Nanobody mutations at a helix and strand of Hsp15

A leucine on a helix of the target lies at the heart of this site, flanked by a serine, a glutamine and a phenylalanine and followed closely by a strand. The target is the ribosome-associated heat shock protein Hsp15 from Sphingorhabdus, and the binder is a nanobody of 118 residues. All structures and outcomes are computed rather than measured, so every verdict on binding is a prediction from a modeled interface.

Target sequence: MRIDKLLFFLRLAKSRSLALSWAEAGHIRLNGRRIEKGSAAVRIGDIITMPLGDAVLTLKLLSVPVRRGPASEAQLFYQRID

Starting nanobody: QVKLEESGGGLVQAGGSLRLSCAASGRTFSIDAVGWFRQTPGKERELVAAIDWRSGSPHYADSVKGRFTISRDNAKSTVYLQMNSLKPEDTAVYYCAARDSLTRSAYWGPGTQVTVSS

Predicted complex (target, then binder):
């Protein structure tokens, strides 16, 4: 799955375009690597680091969502590790 | 820390029913969501159903909508998955997952096998 779509589905970004802008600005790390494309592929077990307000969120992806569901659903897909 | 234990799996004929249970123990007062995922060999885990712990609002995957019902027992920190009209494609390991609002993290159980024979 594309990282920009993933962040939107997980309700970690309010829109795909916001998630895309974070990736293009180099604000996202995937398994420790800075990424520059919203099309970067993500898989179960990946470690994602991204901005969250004034702080940084690091998470492990536990499953891949197929839709942007409600927050209670979305929160089951990842483990925060920061 | 939250600990989850699934039960109720087994072998059942197509068209039959099973009821899965997920008992949460440990620091359970901060659980705010619970869900069921399933995994078949060679495939990724997929969400089956989830429930918002506070409101009781359920959500289902399209493949199980109308056949499966998720519910909770307020007193026992236990979530159930009633599975009706079972099909061979429902055969999988079923995992319970709970979100702890204090750690902002999901915890998963070890899983229970469900096998639906034709």
């Amino acid at each position: 799955m594309r990282i920009d779509k993933l962040l939107f589905f997980l309700r970690l970004a309010k829109s795909r375009s916001l998630a895309l802008s974070w990736a293009e600005a180099g604000h996202i790390r995937l398994n420790g690597r800075r990424i520059e494309k919203g099309s970067a592929a993500v898989r179960i077990g990946d470690i994602i680091t991204m901005p969250l307000g004034d702080a940084v969120l690091t998470l492990k992806l536990l499953s891949v969502p197929v839709r942007r569901g409600p927050a209670s659903e979305a929160q089951l897909f990842y483990q925060r590790i920061d | 820390q939250v600990k989850l234990e699934e039960s109720g799996g087994g072998l059942v004929q197509a068209g039959g029913s099973l009821r899965l249970s997920c008992a949460a123990s440990g620091r359970t007062f901060s659980i705010d969501a619970v869900g069921w995922f399933r995994q078949t060999p060679g495939k990724e885990r997929e969400l089956v159903a989830a429930i918002d712990w506070r409101s009781g609002s359920p959500h289902y995957a399209d493949s199980v909508k109308g056949r499966f019902t998720i519910s909770r027992d307020n007193a026992k920190s236990t979530v159930y998955l009633q599975m009706n009209s079972l099909k061979p494609e429902d055969t999988a390991v079923y995992y319970c997952a709970a979100r702890d609002s204090l750690t902002r993290s999901a915890y998963w159980g070890p899983g229970t096998q469900v096998t639906v024979s034709s």

Numbering is sequential along each chain and follows no antibody scheme. At the start, the binder's framework residues F37 and L47 cover target F77, while its F37 and A106 rest against target L76. Binder A33 in CDR1 and D52 in CDR2 meet target S72, and R99 in CDR3 hydrogen-bonds to target Q75. Each trial mutates the best nanobody so far, called the reference.

Trial 1, R104N+S105P in CDR3, underperforms the starting design in silico. It removes a positive charge near target R80, but also places a rigid proline beside target Q79 and R80. The variant has no reliable modeled placement, so neither mutation can be singled out.

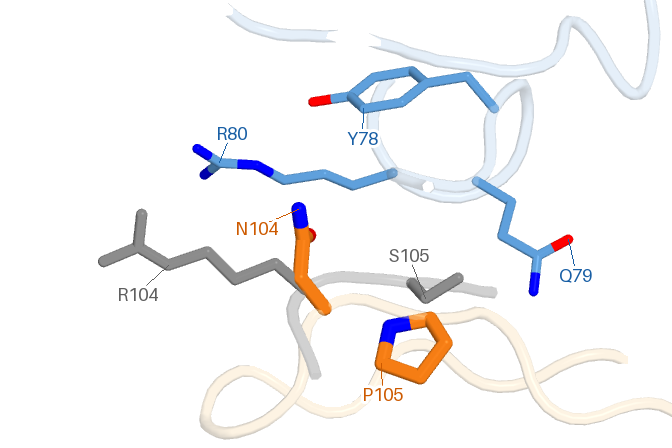
R104N+S105P is shown near target Y78, Q79 and R80, with old side chains in gray, new ones in orange and target residues in blue. Dashes in these pictures mark polar contacts in a single prediction; a bond that most other predictions lack is treated as absent in the text.

Trial 2 combines V34I+S105P+A106Q and also underperforms. In the reference, binder V34 grazes target L76 and A106 packs against it. Glutamine may crowd that leucine, or proline may distort CDR3, but the new contacts are uncertain.

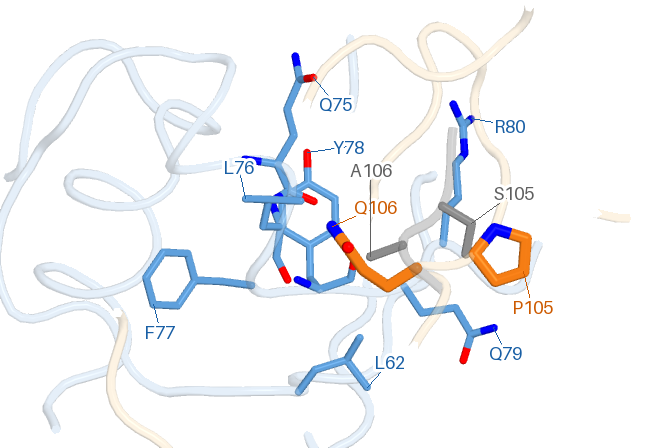
A106Q and S105P are overlaid on the reference pose near target L62 and Q75 through R80.

In trial 3, A33N+D52L underperforms the reference. Both original residues lie against target S72, whose small polar side chain may be a poor partner for a larger amide and a hydrophobic leucine. No dependable pose is available to check this.

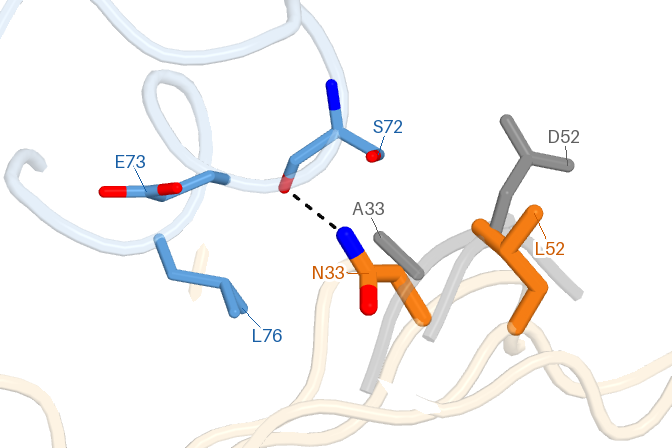
A33N+D52L is shown with target S72, E73 and L76.

Trial 4, A97N+A98D at the base of CDR3, underperforms as well. Alanines that brush target L76 become polar or charged, which may unsettle the loop's foundation, although the variant cannot be placed with confidence.

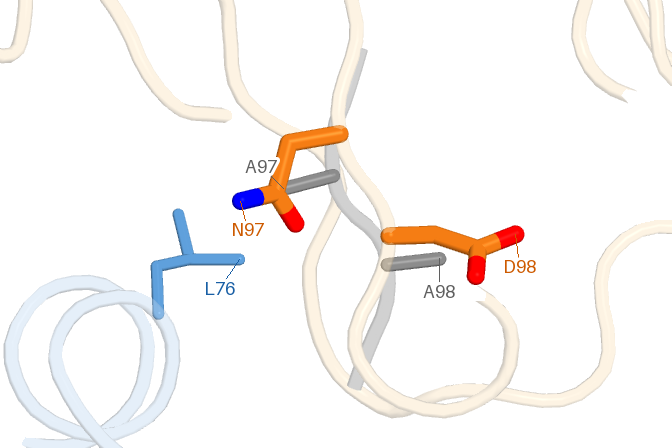
A97N+A98D is shown beside target L76.

Trial 5, A98Y+R104L, outperforms the starting design in silico and becomes the reference. Binder Y98 touches target L76 as lightly as alanine does, while the neutral L104 skims target Y78 and R80. Relief of the repulsion between binder R104 and target R80 is a plausible cause, though neither mutation is tested alone.

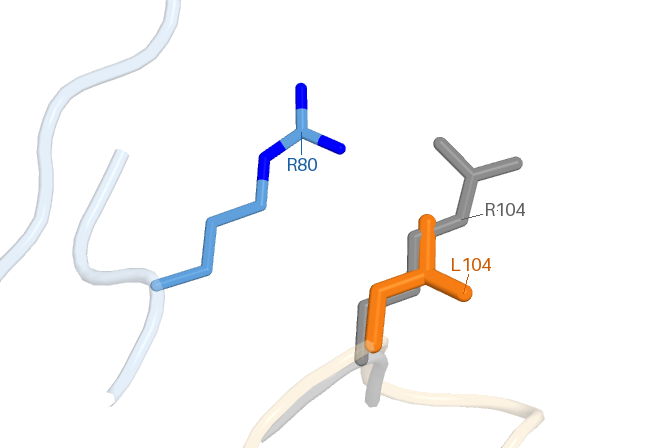
R104L is shown beside target R80.

Trial 6, A33I+L104R, underperforms the new reference by a wide margin. It puts a branched side chain where alanine meets target S72 and restores the arginine that earlier lay near target R80. Crowding and repulsion are both possible, but the pose is unresolved.

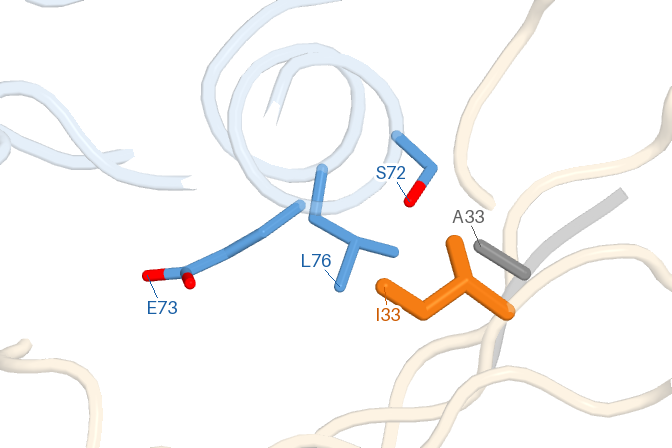
A33I is shown with target S72, E73 and L76.

In trial 7, R99S outperforms the reference and is carried forward. Arginine hydrogen-bonds to target Q75, whereas serine bonds to the backbone of target S72 and packs against Q75 and L76. Elsewhere, binder D32 gains contact with target S72, and binder D52 now hydrogen-bonds to it. Binder H59 trades packing against target P70 for a hydrogen bond to target R67. The short side chain seems to let the CDRs settle more closely around the helix.

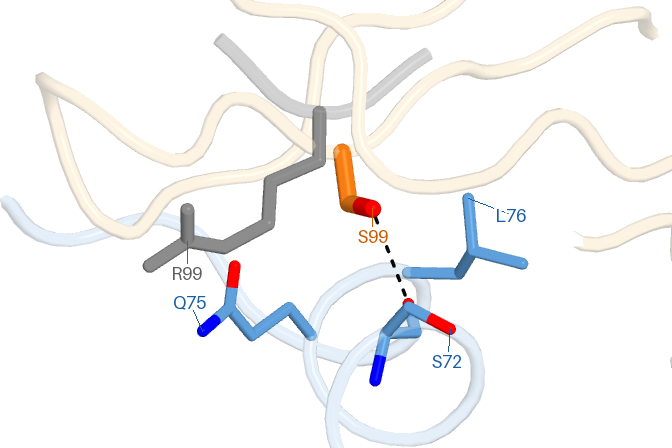
R99S is shown with target S72, Q75 and L76.

Trial 8, D52E, matches the reference in silico and is not kept. The longer acid gives up the hydrogen bond to target S72 and leans on target P70. Either the exchange is even or that bond contributes little.

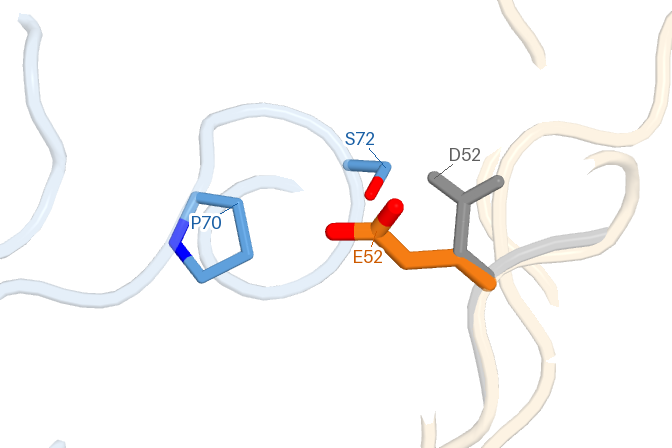
D52E is shown with target P70 and S72.

With S99Q, trial 9 underperforms heavily. Glutamine hydrogen-bonds to target Q75, much like the original arginine, and loses the bond to the target's S72 backbone and the packing against L76. Binder D32 also leaves target S72, consistent with a longer side chain holding the helix away.

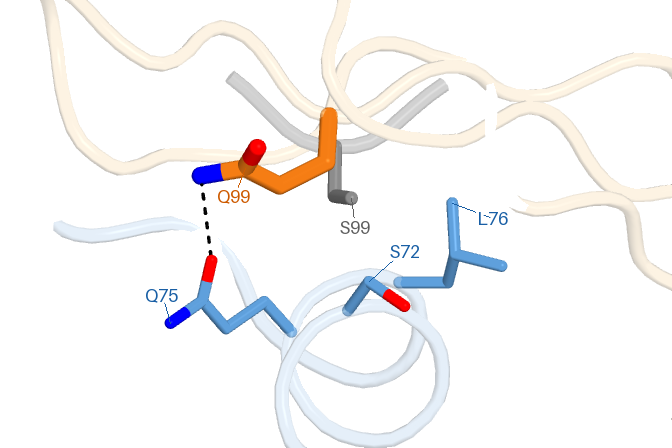
S99Q is shown with target S72, Q75 and L76.

Trial 10, A106Y, greatly underperforms the reference. Alanine packs against target L76 and shares a backbone hydrogen bond with target Y78. Tyrosine spreads over target L62, L76 and Q79 and bonds to the L76 backbone, and binder A33, D52 and L104 gain packing. However, the backbone pairing with target Y78 disappears, along with the hydrogen bonds of binder H59 and S99 and the contact of binder F37 with target F77. The ring apparently gains its contacts by displacing better ones.

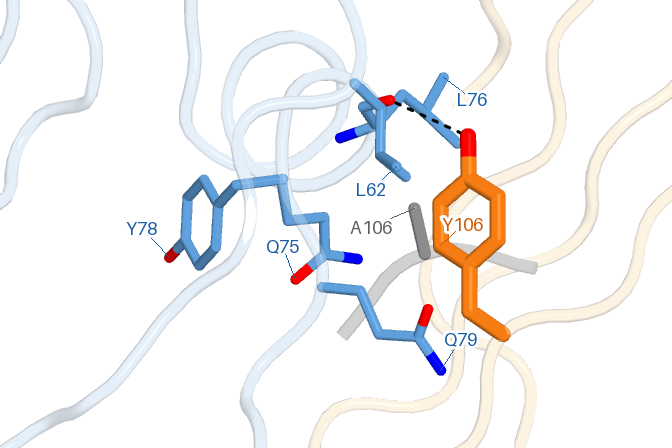
A106Y is shown among target L62, Q75, L76, Y78 and Q79.

Trial 11, L104A, performs on a par with the reference, which keeps its leucine. Either side chain only grazes target Q75, Y78 and R80. This suggests that any earlier benefit from R104L comes from removing arginine rather than from leucine's hydrophobic bulk.

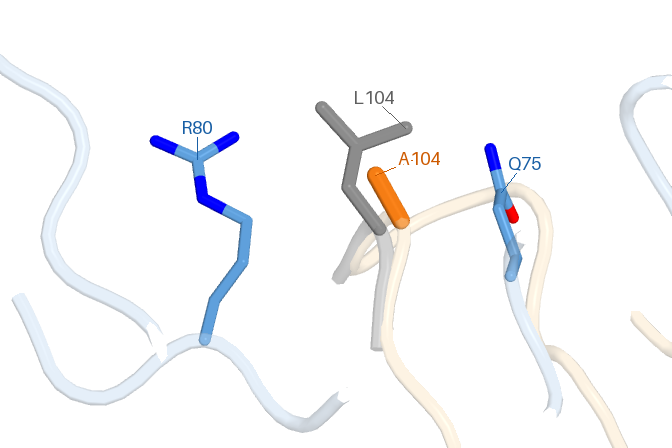
L104A is shown near target Q75 and R80.

In trial 12, A33F+S99N underperforms by a large margin. Phenylalanine reaches beyond target S72 to P70, E73 and L76, while asparagine bonds to target Q75 in place of the S72 backbone. Binder D52 loses its hydrogen bond, and binder L47 and H59 lose their packing against target E73. Added bulk at either position may shift the helix.

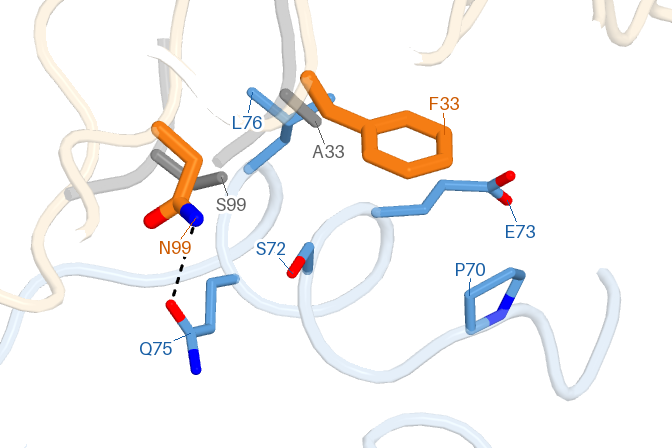
A33F+S99N is shown with target P70, S72, E73, Q75 and L76.

Trial 13, S99L+S105W+Y107H, strongly underperforms in silico. In the reference, binder S105 lies against target Q79 and R80 and hydrogen-bonds to the R80 backbone, while binder Y107 only brushes target Q79. Both serines lose their hydroxyls to large hydrophobic groups, a likely cost, though no trustworthy pose emerges.

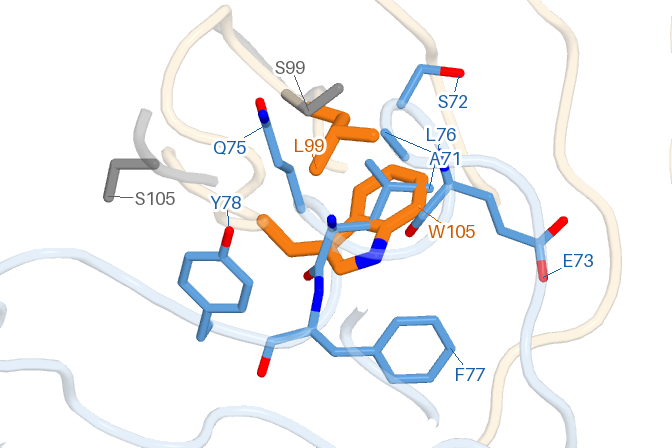
S105W and S99L are overlaid on the reference pose beside target A71 through Y78.

Trial 14 introduces H59K+T103D+Y107H and underperforms markedly. Binder H59 hydrogen-bonds to target R67 and packs against R67 and E73, whereas lysine hardly reaches either and may be repelled by the arginine. Binder D103 forms no salt bridge with nearby target R80, and binder H107 has no consistent partner. Packing of binder S105 against target R80 and of binder W108 against target S63 is also lost. The individual effects cannot be separated.

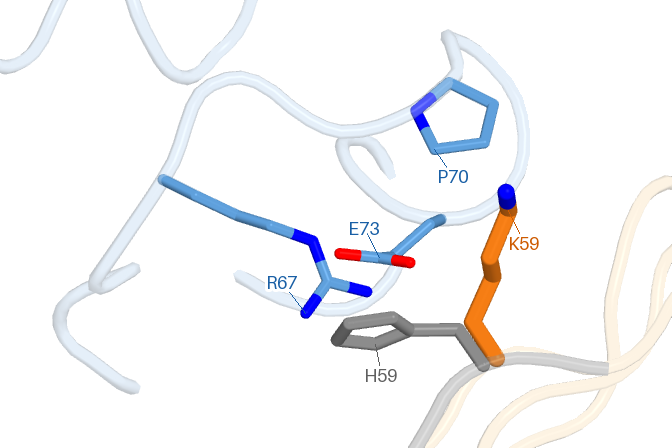
H59K is shown with target R67, P70 and E73.

Trial 15, V34D+D100S+L102S, outperforms the reference in silico, and all three mutations are carried forward. Before and after, binder position 34 grazes target L76, position 100 grazes target Q75, and position 102 makes no lasting contact. The neighboring binder S101 gains a backbone hydrogen bond to target Q75, while binder S105 loses its packing against target R80. The mutated residues' own contacts do not explain the gain, which may reflect a change in CDR3 shape.

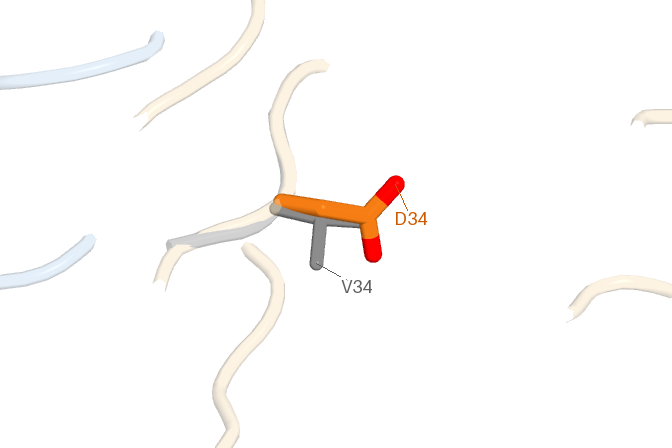
V34D is shown with no target residue close enough to draw.

In trial 16, Y98V+S105N underperforms the updated reference. Valine keeps the light touch on target L76, and asparagine keeps serine's contacts with target Q79 and the R80 backbone. The backbone hydrogen bond between binder A106 and target Y78 is lost, however, suggesting that one or both mutations move CDR3 out of line with the strand.

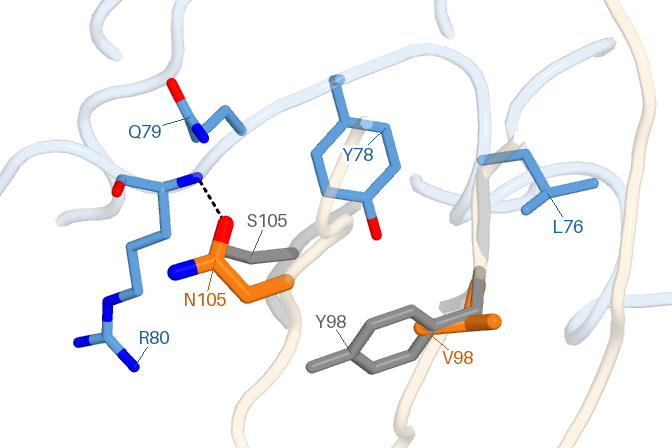
Y98V+S105N is shown with target L76, Y78, Q79 and R80.

Trial 17, D32N+G35L+S100D, underperforms severely. It neutralizes an acid lying against target S72, replaces a glycine near target L76 with leucine, and restores the aspartate near target Q75. The leucine may lack room, but without a reliable pose the cause stays open.

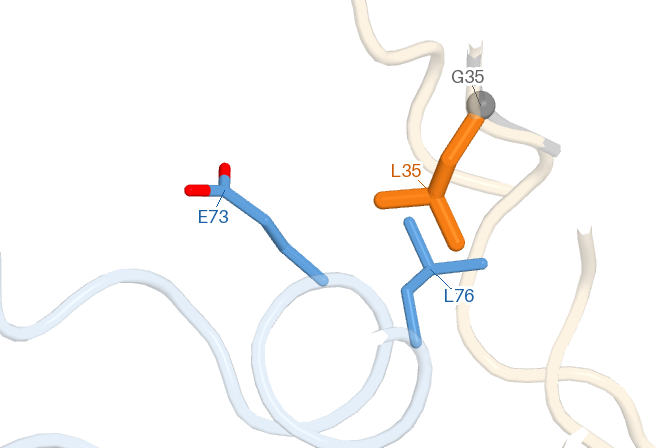
G35L is overlaid on the reference pose near target E73 and L76.

In trial 18, S99I underperforms by a wide margin. Isoleucine still packs against target Q75 and L76 but has no hydroxyl to offer the S72 backbone, and binder S101 loses its bond to target Q75. Packing alone appears insufficient at this position.

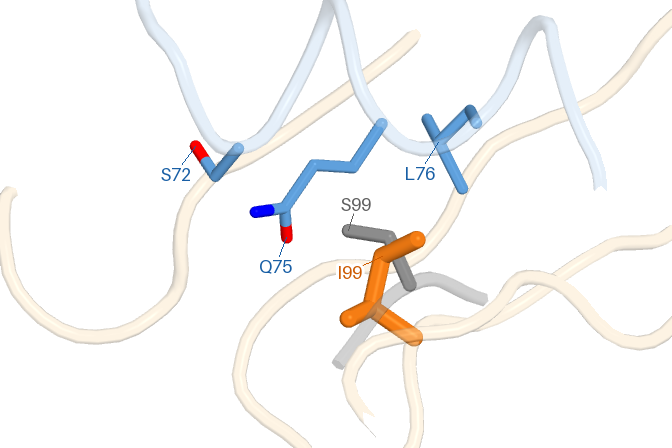
S99I is shown with target S72, Q75 and L76.

Trial 19, G35S+Y98P+S99D, greatly underperforms in silico and yields no dependable pose. Binder G35 and Y98 only skim target L76 in the reference, but proline could distort the base of CDR3. A charged aspartate side chain also cannot donate a hydrogen bond to the target's S72 backbone as serine can.

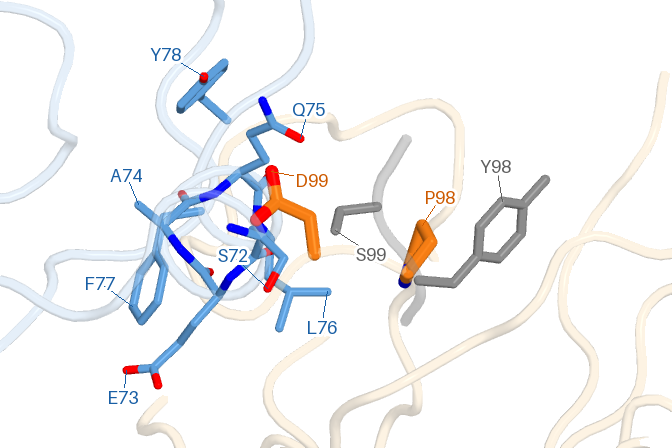
S99D and Y98P are overlaid on the reference pose beside target S72 through Y78.

The best design is that of trial 15, which carries V34D+A98Y+R99S+D100S+L102S+R104L. It far outperforms the starting nanobody in silico, and its interface is predicted with moderate confidence.

Final nanobody: QVKLEESGGGLVQAGGSLRLSCAASGRTFSIDADGWFRQTPGKERELVAAIDWRSGSPHYADSVKGRFTISRDNAKSTVYLQMNSLKPEDTAVYYCAYSSSSTLSAYWGPGTQVTVSS

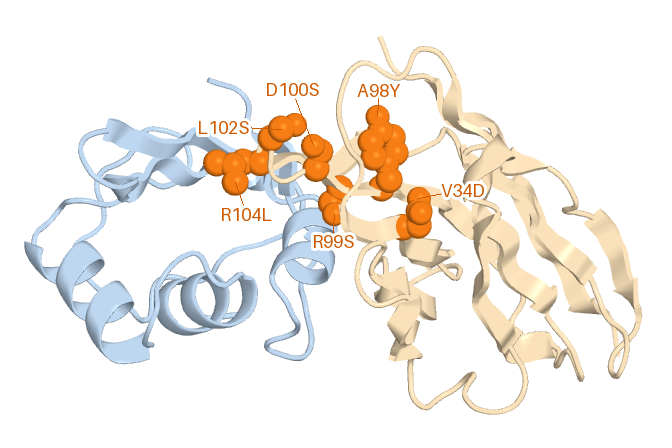
The whole final complex is shown with the target in pale blue, the binder in pale orange and the side chains that differ from the start as orange spheres.

The predictions favor a binder that fits closely around the target helix from S72 to F77 and pairs with the strand beyond it. The clearest preference is for serine at binder position 99, small and able to hydrogen-bond to the target's S72 backbone, where arginine, glutamine and isoleucine each do worse. Alanine is favored over tyrosine at binder position 106, where it touches target L76 and allows backbone pairing with target Y78. Binder S101 and S105 add hydrogen bonds to target Q75 and R80. Small residues at binder positions 33, 35 and 105, and histidine at 59 facing target R67, also appear preferable, although that evidence comes only from combined mutations.

The binder's framework residues F37, L47 and W108 supply hydrophobic cover for target L62, L76 and F77, and their replacement is untested. Binder position 52 accepts aspartate or glutamate, and position 104 accepts leucine or alanine. The predictions argue against extra bulk at binder positions 99 and 106, against new packing gained at the cost of hydrogen bonds to the target backbone and, more tentatively, against a positive charge beside target R80.